Biochemist: A phenylalanine sits on a strand of this target, flanked by an arginine and an acidic loop. The protein is Thiamine S protein from Bacteroidota, possibly just one domain of it, and the binder is an antibody Fv.

Target: MATVIIPTPLRKFTDQQASVKLDAETVQAAIDRLIELYPVLAQHLLDKEGQVRAFVRIFLEDEDILALDGPNTALKSDSTLSIIPAIAGGIDL

Starting design: VH: QVQLVQSGAEVKKPGASVKVSCKASGYTSKLYIIHWVRQAPGQGLEWMGYIFFYDGETNYHQNFKDRVTMTRDTSISTAYMELSRLRSDDTAVYYCARDGALSPNMLFFVPWGQGTTVTVSS VL: DIVMSQSPSSLSASVGDRVTITCKSSQSVFDSFFDDNSLAWYQQKPGKSPKLLIYWADERASGVPDRFSGSGSGTDFTLTISSLQPEDFATYYCQQARSGYTFGQGTKLEIK

In silico complex, binder last:
Amino acid sequence: MATVIIPTPLRKFTDQQASVKLDAETVQAAIDRLIELYPVLAQHLLDKEGQVRAFVRIFLEDEDILALDGPNTALKSDSTLSIIPAIAGGIDL
Amino acid sequence: QVQLVQSGAEVKKPGASVKVSCKASGYTSKLYIIHWVRQAPGQGLEWMGYIFFYDGETNYHQNFKDRVTMTRDTSISTAYMELSRLRSDDTAVYYCARDGALSPNMLFFVPWGQGTTVTVSS
Amino acid sequence: DIVMSQSPSSLSASVGDRVTITCKSSQSVFDSFFDDNSLAWYQQKPGKSPKLLIYWADERASGVPDRFSGSGSGTDFTLTISSLQPEDFATYYCQQARSGYTFGQGTKLEIK
């Protein structure tokens, strides 16, 4: 099972859990499973087209997935994903 | 535990440049932001900009954009702020401060460096 | 820039007093992405770096005594010290992080 670290301000939408363990073979599949478990996160993480918002950065361990295979980046059973809004100073859409 | 230690005080003449360093210790990740904030004598706090330590992405306040350069060296966990074409009203204490992307205080500054006094005089 | 206006600019009080400092922003600092107010309070003593007291408008930072509390939303925020102690005489700043970073002008709290 991969572990997805939830940003502290969004944990109110994951039953106060700092992380969520889920089965997924890729980053995109992990995000899809996370939304399936916690549907309210969709309006925070996804744009109107259902894509991960451009200002939301996803790290596999300590590496940006855009330096890897992006949403298709493969996951292992011990993988840790971090969801990091790339905003220091608020979210300006 | 987690600390930011800045370089020592500087005395400069108008037209010169100053480069202040900010060394981070106690950190195991590069996923943090270093902000630079200055405070002129008897004045409030003025945000100058930030650098994302992971990839070196910067964002400068408009008032400093033409004169400030922020860099980092990941091998020694150190961020730098360089301010050029100094004038007397750049006399201030310059602080670095950390914004931890996954901390409870995300978006806000903990810890702060001890400050570096820069004096610009003729 | 979002302008942050603090009131009062200075205040004299005695040990044991209840102190209230207000901060108004020129625009709402509520952030719909975080579903919270991007607002913090800092304490600064002479010759020292600022210290974070309150974040997200009402959350106390680690190690901050429970006599400090924050409240408010949108554009109007309050820092309260319920029973002033000798070590609380300092300058207090609010800060928004909704759009860029802006500090209030500060409130200097002095011994009466």

Structural biologist: All structures and binding outcomes here are computed, not measured. Numbering runs sequentially along each chain. Binder residues carry VH or VL, and the rest are the target's. Each mutant is compared with the parent, the best design so far.

Biochemist: Take VH P to V at position 104 and VL G to Y at position 100. The proline grazes T8, and the glycine makes a backbone hydrogen bond with G89. Is this a gain-of-binding mutant?

Structural biologist: No, predicted binding is about the same, so the parent stays. Valine rests against T8 and bonds to it through the backbone. Tyrosine keeps the G89 bond and touches G90. These extra contacts bring no evident benefit.

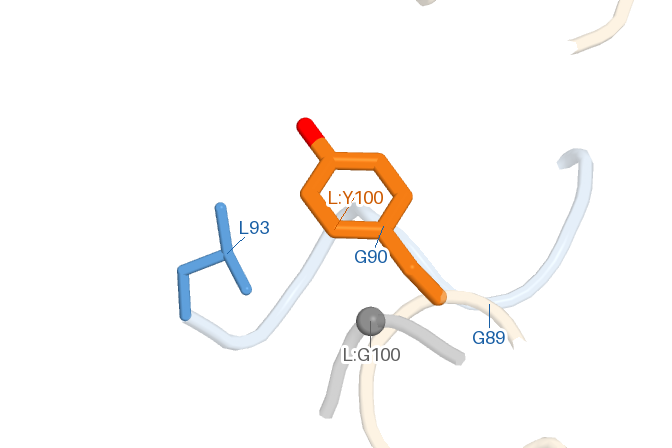
VL G to Y at position 100, with the old residue gray, the new one orange, and target G89, G90 and L93 blue. Throughout, dashed lines are the polar contacts of just the one model drawn; the description keeps to bonds found in a majority of the models.

Biochemist: In CDR-H1, VH L31 lies against F59 and I84, while VH I33 has no steady partner. Does L to G at position 31, with I to L at position 33, enhance binding?

Structural biologist: No, it reduces predicted binding, and no reliable pose emerges. Glycine may leave that hydrophobic surface uncovered, though either edit could contribute.

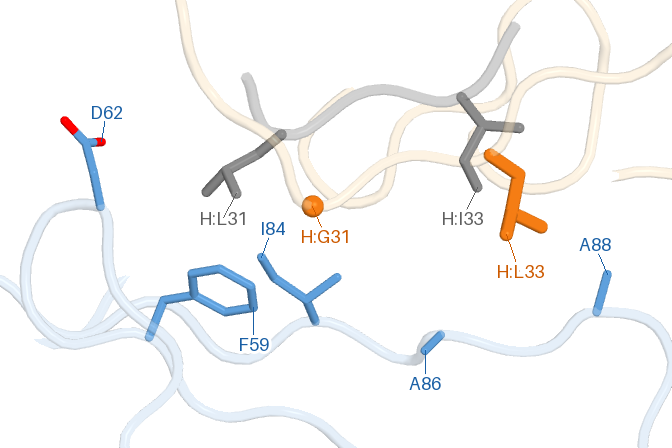
VH L to G at position 31 and I to L at position 33, with target F59 and I84.

Biochemist: VH Y54 covers F59 and hydrogen-bonds to E63 and the D64 backbone. VL D35 forms a salt bridge with K12. How would VH Y to R at position 54 and VL D to N at position 35 change the interaction?

Structural biologist: They are predicted to weaken it greatly, leaving the pose uncertain. Losing an aromatic ring and a charge pair together is a plausible cause.

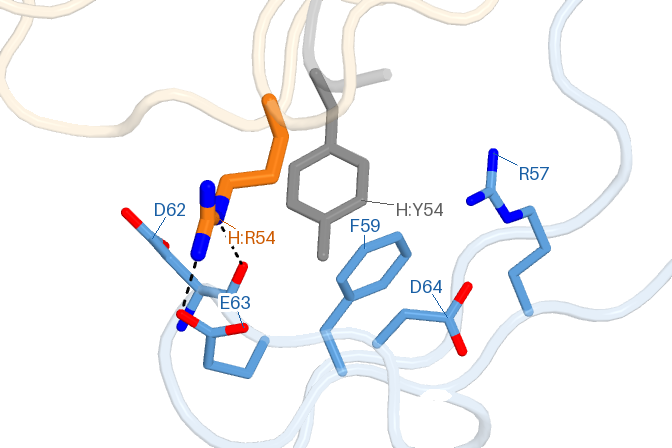
VH Y to R at position 54, with target R57, F59, E63 and D64.

Biochemist: Consider VH Y to M at position 54, over F59, with VL F to V at position 33 and F to M at position 34. In CDR-L1, the first phenylalanine touches L10, H44, F55, V56 and P85, and the second P9 and P85. Is there a gain?

Structural biologist: No, a loss is predicted. The methionines still reach F59 and the prolines, but valine gives up L10, V56 and P85 while adding R53. Three aliphatic side chains probably fill these surfaces less well than three rings.

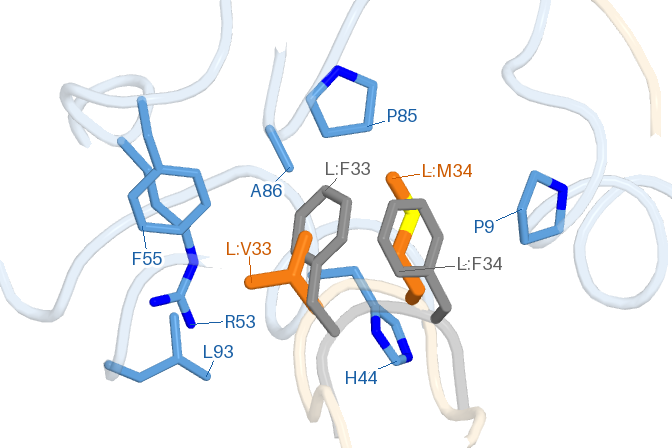
VL F to V at position 33 and F to M at position 34, with target P9, H44, F55 and P85.

Biochemist: Does binding improve with VH L to I at position 31, VH Y to F at position 54 and VL Y to W at position 101? The two VH residues share F59, and the VL tyrosine touches G89.

Structural biologist: No, predicted binding falls sharply, with no trustworthy pose. Phenylalanine lacks the hydroxyl for bonding to the acidic loop, which may matter, but these edits cannot be separated.

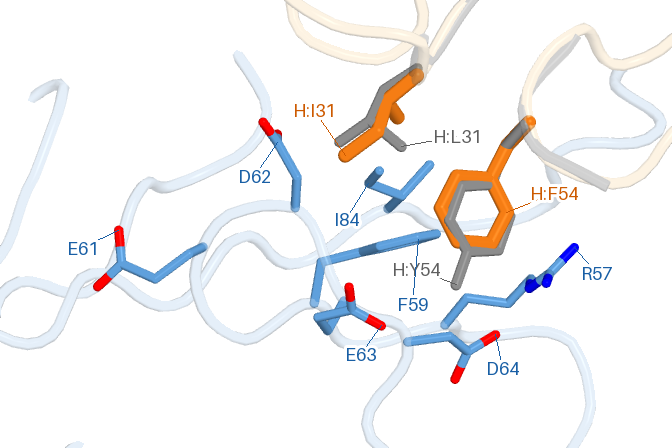
VH Y to F at position 54 and L to I at position 31, with target F59, E63, D64 and I84.

Biochemist: In CDR-H3, VH A101 touches I84 and VH L107 has no lasting contact. What would A to L at position 101 and L to F at position 107 do to the interaction?

Structural biologist: They are expected to strengthen it, and this mutant becomes the parent. Leucine spans I84 and I87, while phenylalanine lies along A86, A88 and G89. Such small target residues probably leave room for a flat ring close to the backbone.

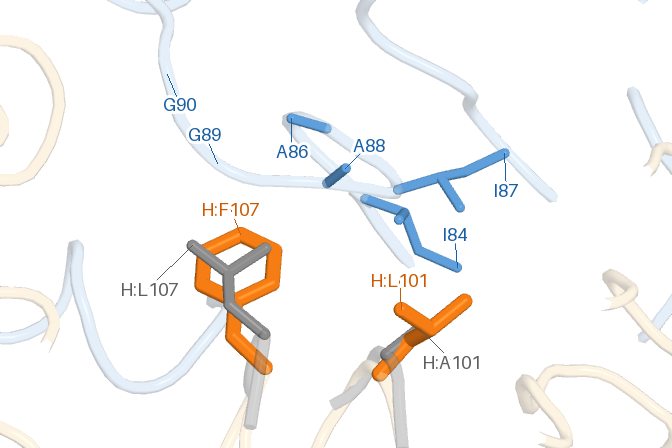
VH L to F at position 107 and A to L at position 101, with target I84 and A86 through G90.

Biochemist: VH E57 pairs with R57, VH M106 touches P9 and P85, and VL F33 sits among H44, F55, P85, I91 and L93. Should VH E to F at position 57, VH M to R at position 106 and VL F to W at position 33 count as a gain?

Structural biologist: No, the mutant loses predicted binding. The salt bridge disappears, arginine trades the prolines for backbone bonds to A86 and I87, and tryptophan misses I91 and L93. The new bonds apparently cannot cover those losses.

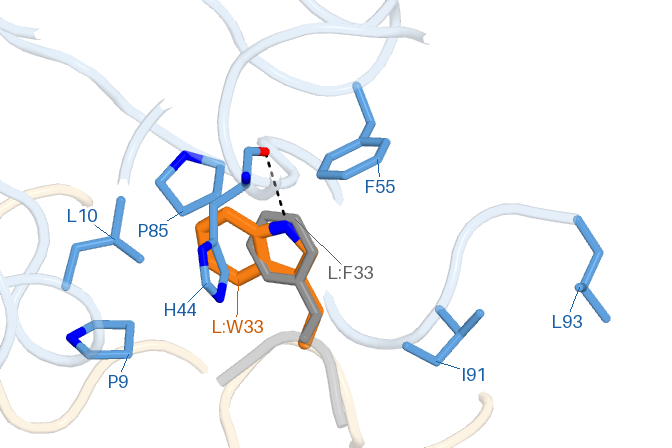
VL F to W at position 33, with target L10, H44, F55 and P85.

Biochemist: VH K30 brushes D62, VH L31 contacts F59 and I84, and VL A97 skims G89. Do VH K to R at position 30, VH L to I at position 31 and VL A to V at position 97 enhance binding?

Structural biologist: Yes, predicted binding improves, and all three carry forward. Arginine bonds to the D62 backbone and forms a salt bridge with E63, isoleucine keeps F59, and valine stays peripheral. Positive charge plausibly suits the acidic loop, although no edit is isolated.

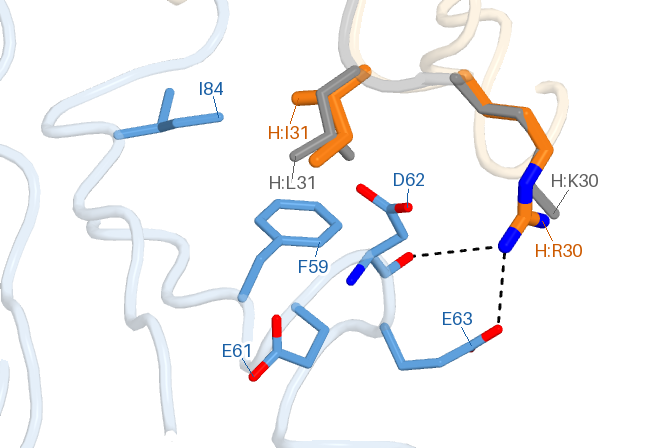
VH L to I at position 31 and K to R at position 30, with target F59, D62 and E63.

Biochemist: How would VH V to D at position 110 and VL D to S at position 31 change the interaction? The valine has no stable contact, and the VL aspartate bonds to the G90 backbone.

Structural biologist: Little change is predicted, so the parent stays. VH D110 finds no partner either, and serine only grazes I91. The G90 bond seems dispensable.

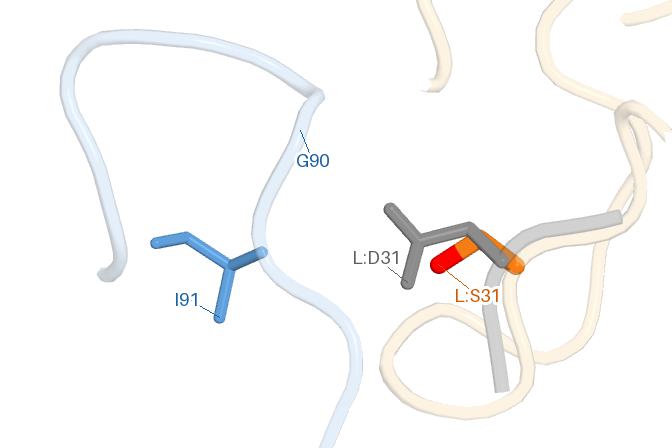
VL D to S at position 31, with target G90 and I91.

Biochemist: Take VH Y to N at position 54, VH F to R at position 107 and VL F to L at position 33. Those rings cover F59, the A88 and G89 stretch, and the F55 patch, respectively. Does this mutant gain binding?

Structural biologist: No, it is predicted to lose binding. Asparagine bonds to the D62 backbone and arginine to the A86 backbone. Leucine keeps H44 and F55 and reaches P85, but loses I91 and L93. Polar bonds again seem poor substitutes for broad packing.

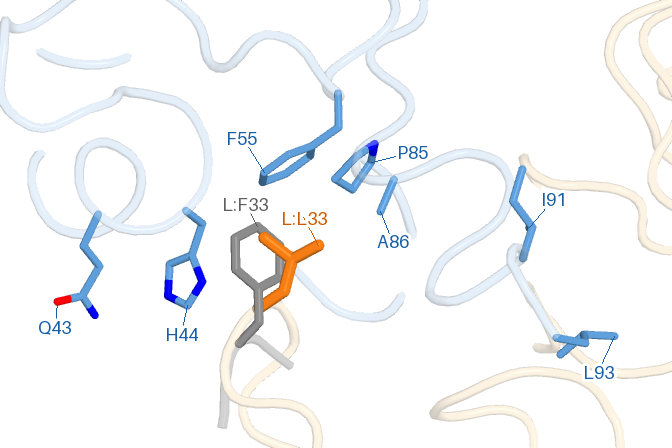
VL F to L at position 33, with target H44, F55, P85, I91 and L93.

Biochemist: VH R30 engages D62 and E63, VH I33 touches I87, and VH F107 covers A88 and G89. Do R to Y at position 30, I to T at position 33 and F to Y at position 107 enhance binding?

Structural biologist: Yes, they enhance predicted binding, giving a new parent. VH Y107 keeps the ring contacts and hydrogen-bonds to the A86 backbone. VH Y30 lets go of the acidic loop, and threonine scarcely reaches I87. Adding a bond while keeping the ring may outweigh those losses, though the credit belongs to the set.

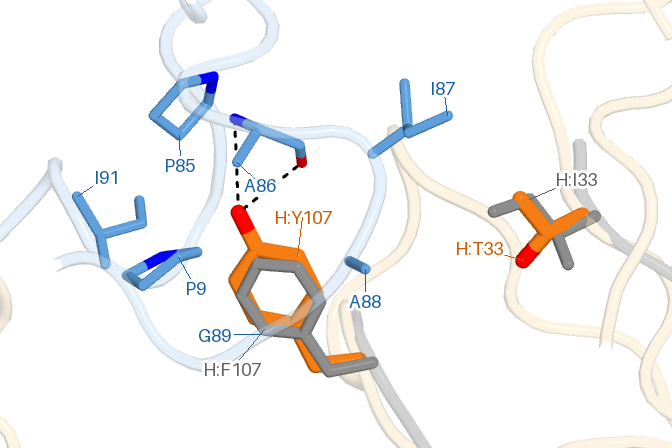
VH F to Y at position 107 and I to T at position 33, with target A86 through G89.

Biochemist: VH D55 pairs with R57, and VL Y101 bonds to the G89 backbone. How would VH D to K at position 55 and VL Y to R at position 101 affect the interaction?

Structural biologist: They are expected to leave it much as it is, and neither is kept. Lysine loses the salt bridge, while arginine bonds to the A88 backbone. VH E57 still pairs with target R57, which perhaps cushions the charge reversal.

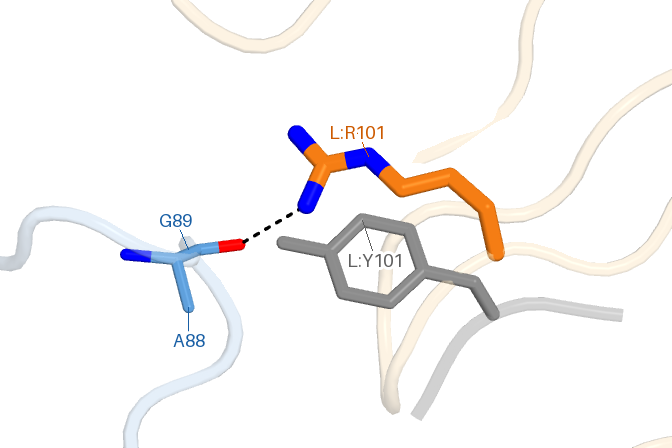
VL Y to R at position 101, with target A88 and G89.

Biochemist: Is VH M to K at position 106, with VL F to R at position 33, a gain-of-binding mutant? The methionine touches P9 and P85, and the phenylalanine H44, F55, P85, I91 and L93.

Structural biologist: No, a large loss is predicted. Lysine keeps P85 and bonds to the A86 backbone but leaves P9. Arginine retains only F55 and the backbone bond to H44. Charges probably suit this largely nonpolar patch poorly.

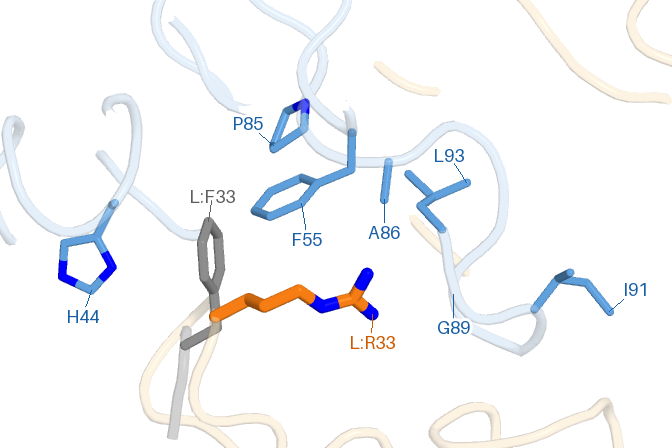
VL F to R at position 33, with target H44, F55, P85 and I91.

Biochemist: VH Y54 spans F59 and the acidic loop, VH E57 meets R57 and I87, and VL R98 pairs with D92. Do VH Y to S at position 54, VH E to D at position 57 and VL R to Y at position 98 improve binding?

Structural biologist: No, computed binding drops steeply and the pose shifts. Serine and the new tyrosine make only glancing contacts, and aspartate seems too short to hold R57. Losing the ring over F59 along with both salt bridges likely unsettles the interface.

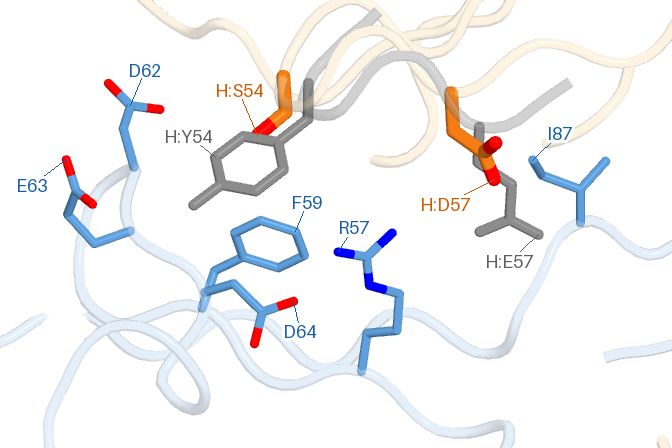
VH Y to S at position 54 and E to D at position 57, with target R57, F59, E63 and I87.

Biochemist: VH F52 touches R57, F59 and I87, VL S32 has no regular partner, and VL F34 touches P9, L10, P85 and I91. What would VH F to Q at position 52, VL S to V at position 32 and VL F to W at position 34 do?

Structural biologist: They would greatly weaken the modelled interaction. Glutamine hardly reaches the target, valine stays unengaged, and tryptophan keeps most contacts but loses I91. VH Y50 and VH Y54 also lose contacts, so the ring at VH position 52 may support its neighbours.

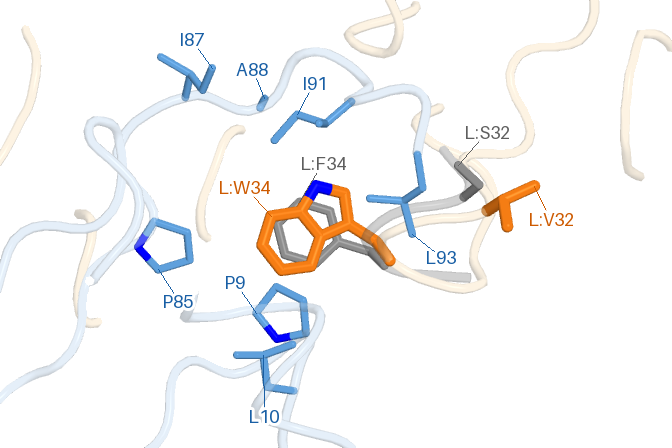
VL F to W at position 34 and S to V at position 32, with target P9, L10, P85 and I91.

Biochemist: VL D31 bonds to the I91 backbone, VL F33 fills the F55 patch, and VL R98 pairs with D92. Do D to F at position 31, F to I at position 33 and R to T at position 98 amount to a gain?

Structural biologist: No, the predicted effect is about neutral, and the parent stays. Isoleucine covers less, keeping F55, I91 and the H44 bond. The new phenylalanine meets G89, I91 and D92, and threonine makes backbone bonds with I91 and D92, which may compensate.

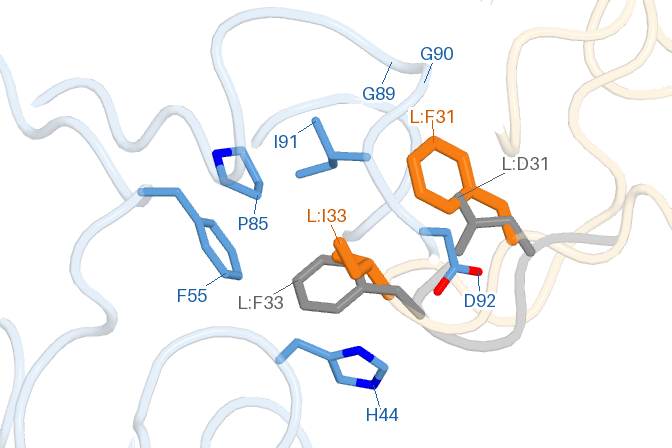
VL F to I at position 33 and D to F at position 31, with target H44, F55, I91 and D92.

Biochemist: Which design is best overall?

Structural biologist: The current parent, predicted to bind far better than the start. It carries VH Y30, I31, T33, L101 and Y107, plus VL V97.

Final design: VH: QVQLVQSGAEVKKPGASVKVSCKASGYTSYIYTIHWVRQAPGQGLEWMGYIFFYDGETNYHQNFKDRVTMTRDTSISTAYMELSRLRSDDTAVYYCARDGLLSPNMYFFVPWGQGTTVTVSS VL: DIVMSQSPSSLSASVGDRVTITCKSSQSVFDSFFDDNSLAWYQQKPGKSPKLLIYWADERASGVPDRFSGSGSGTDFTLTISSLQPEDFATYYCQQVRSGYTFGQGTKLEIK

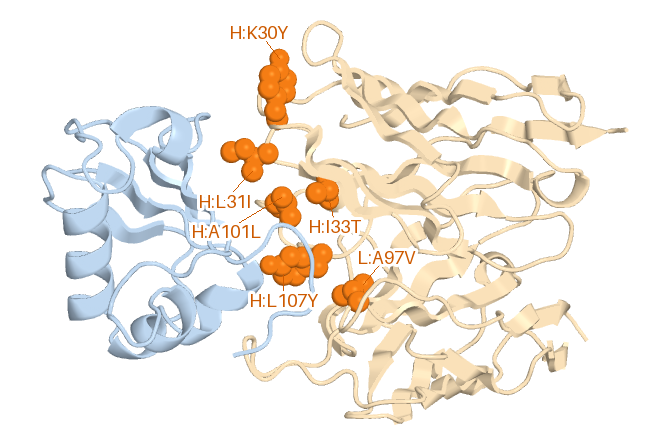
The whole final complex, with the target pale blue, the binder pale orange and side chains that differ from the start as orange spheres.

Biochemist: So what does this target want from a binder?

Structural biologist: The predictions favor broad nonpolar packing with hydrogen bonds alongside, though grouped edits make each position's role an inference. Around F59, they favor aromatic VH F52 and VH Y54, whose hydroxyl can reach the acidic loop, with an aliphatic residue at VH 31 and a glutamate at VH 57 facing target R57. Along I84 to G89, they favor leucine at VH 101 and tyrosine at VH 107. Around P9, F55 and P85, they favor VH M106, VL F33 and VL F34, although isoleucine at VL 33 is tolerated when new contacts form nearby.

VH positions 55, 104 and 110 and VL positions 31 and 100 appear more forgiving. The predictions argue against replacing VH Y54, putting glycine at VH 31, or trading the packing side chains at VH 52, VH 106, VH 107 and VL 33 for polar or charged ones, even when those offer a new hydrogen bond.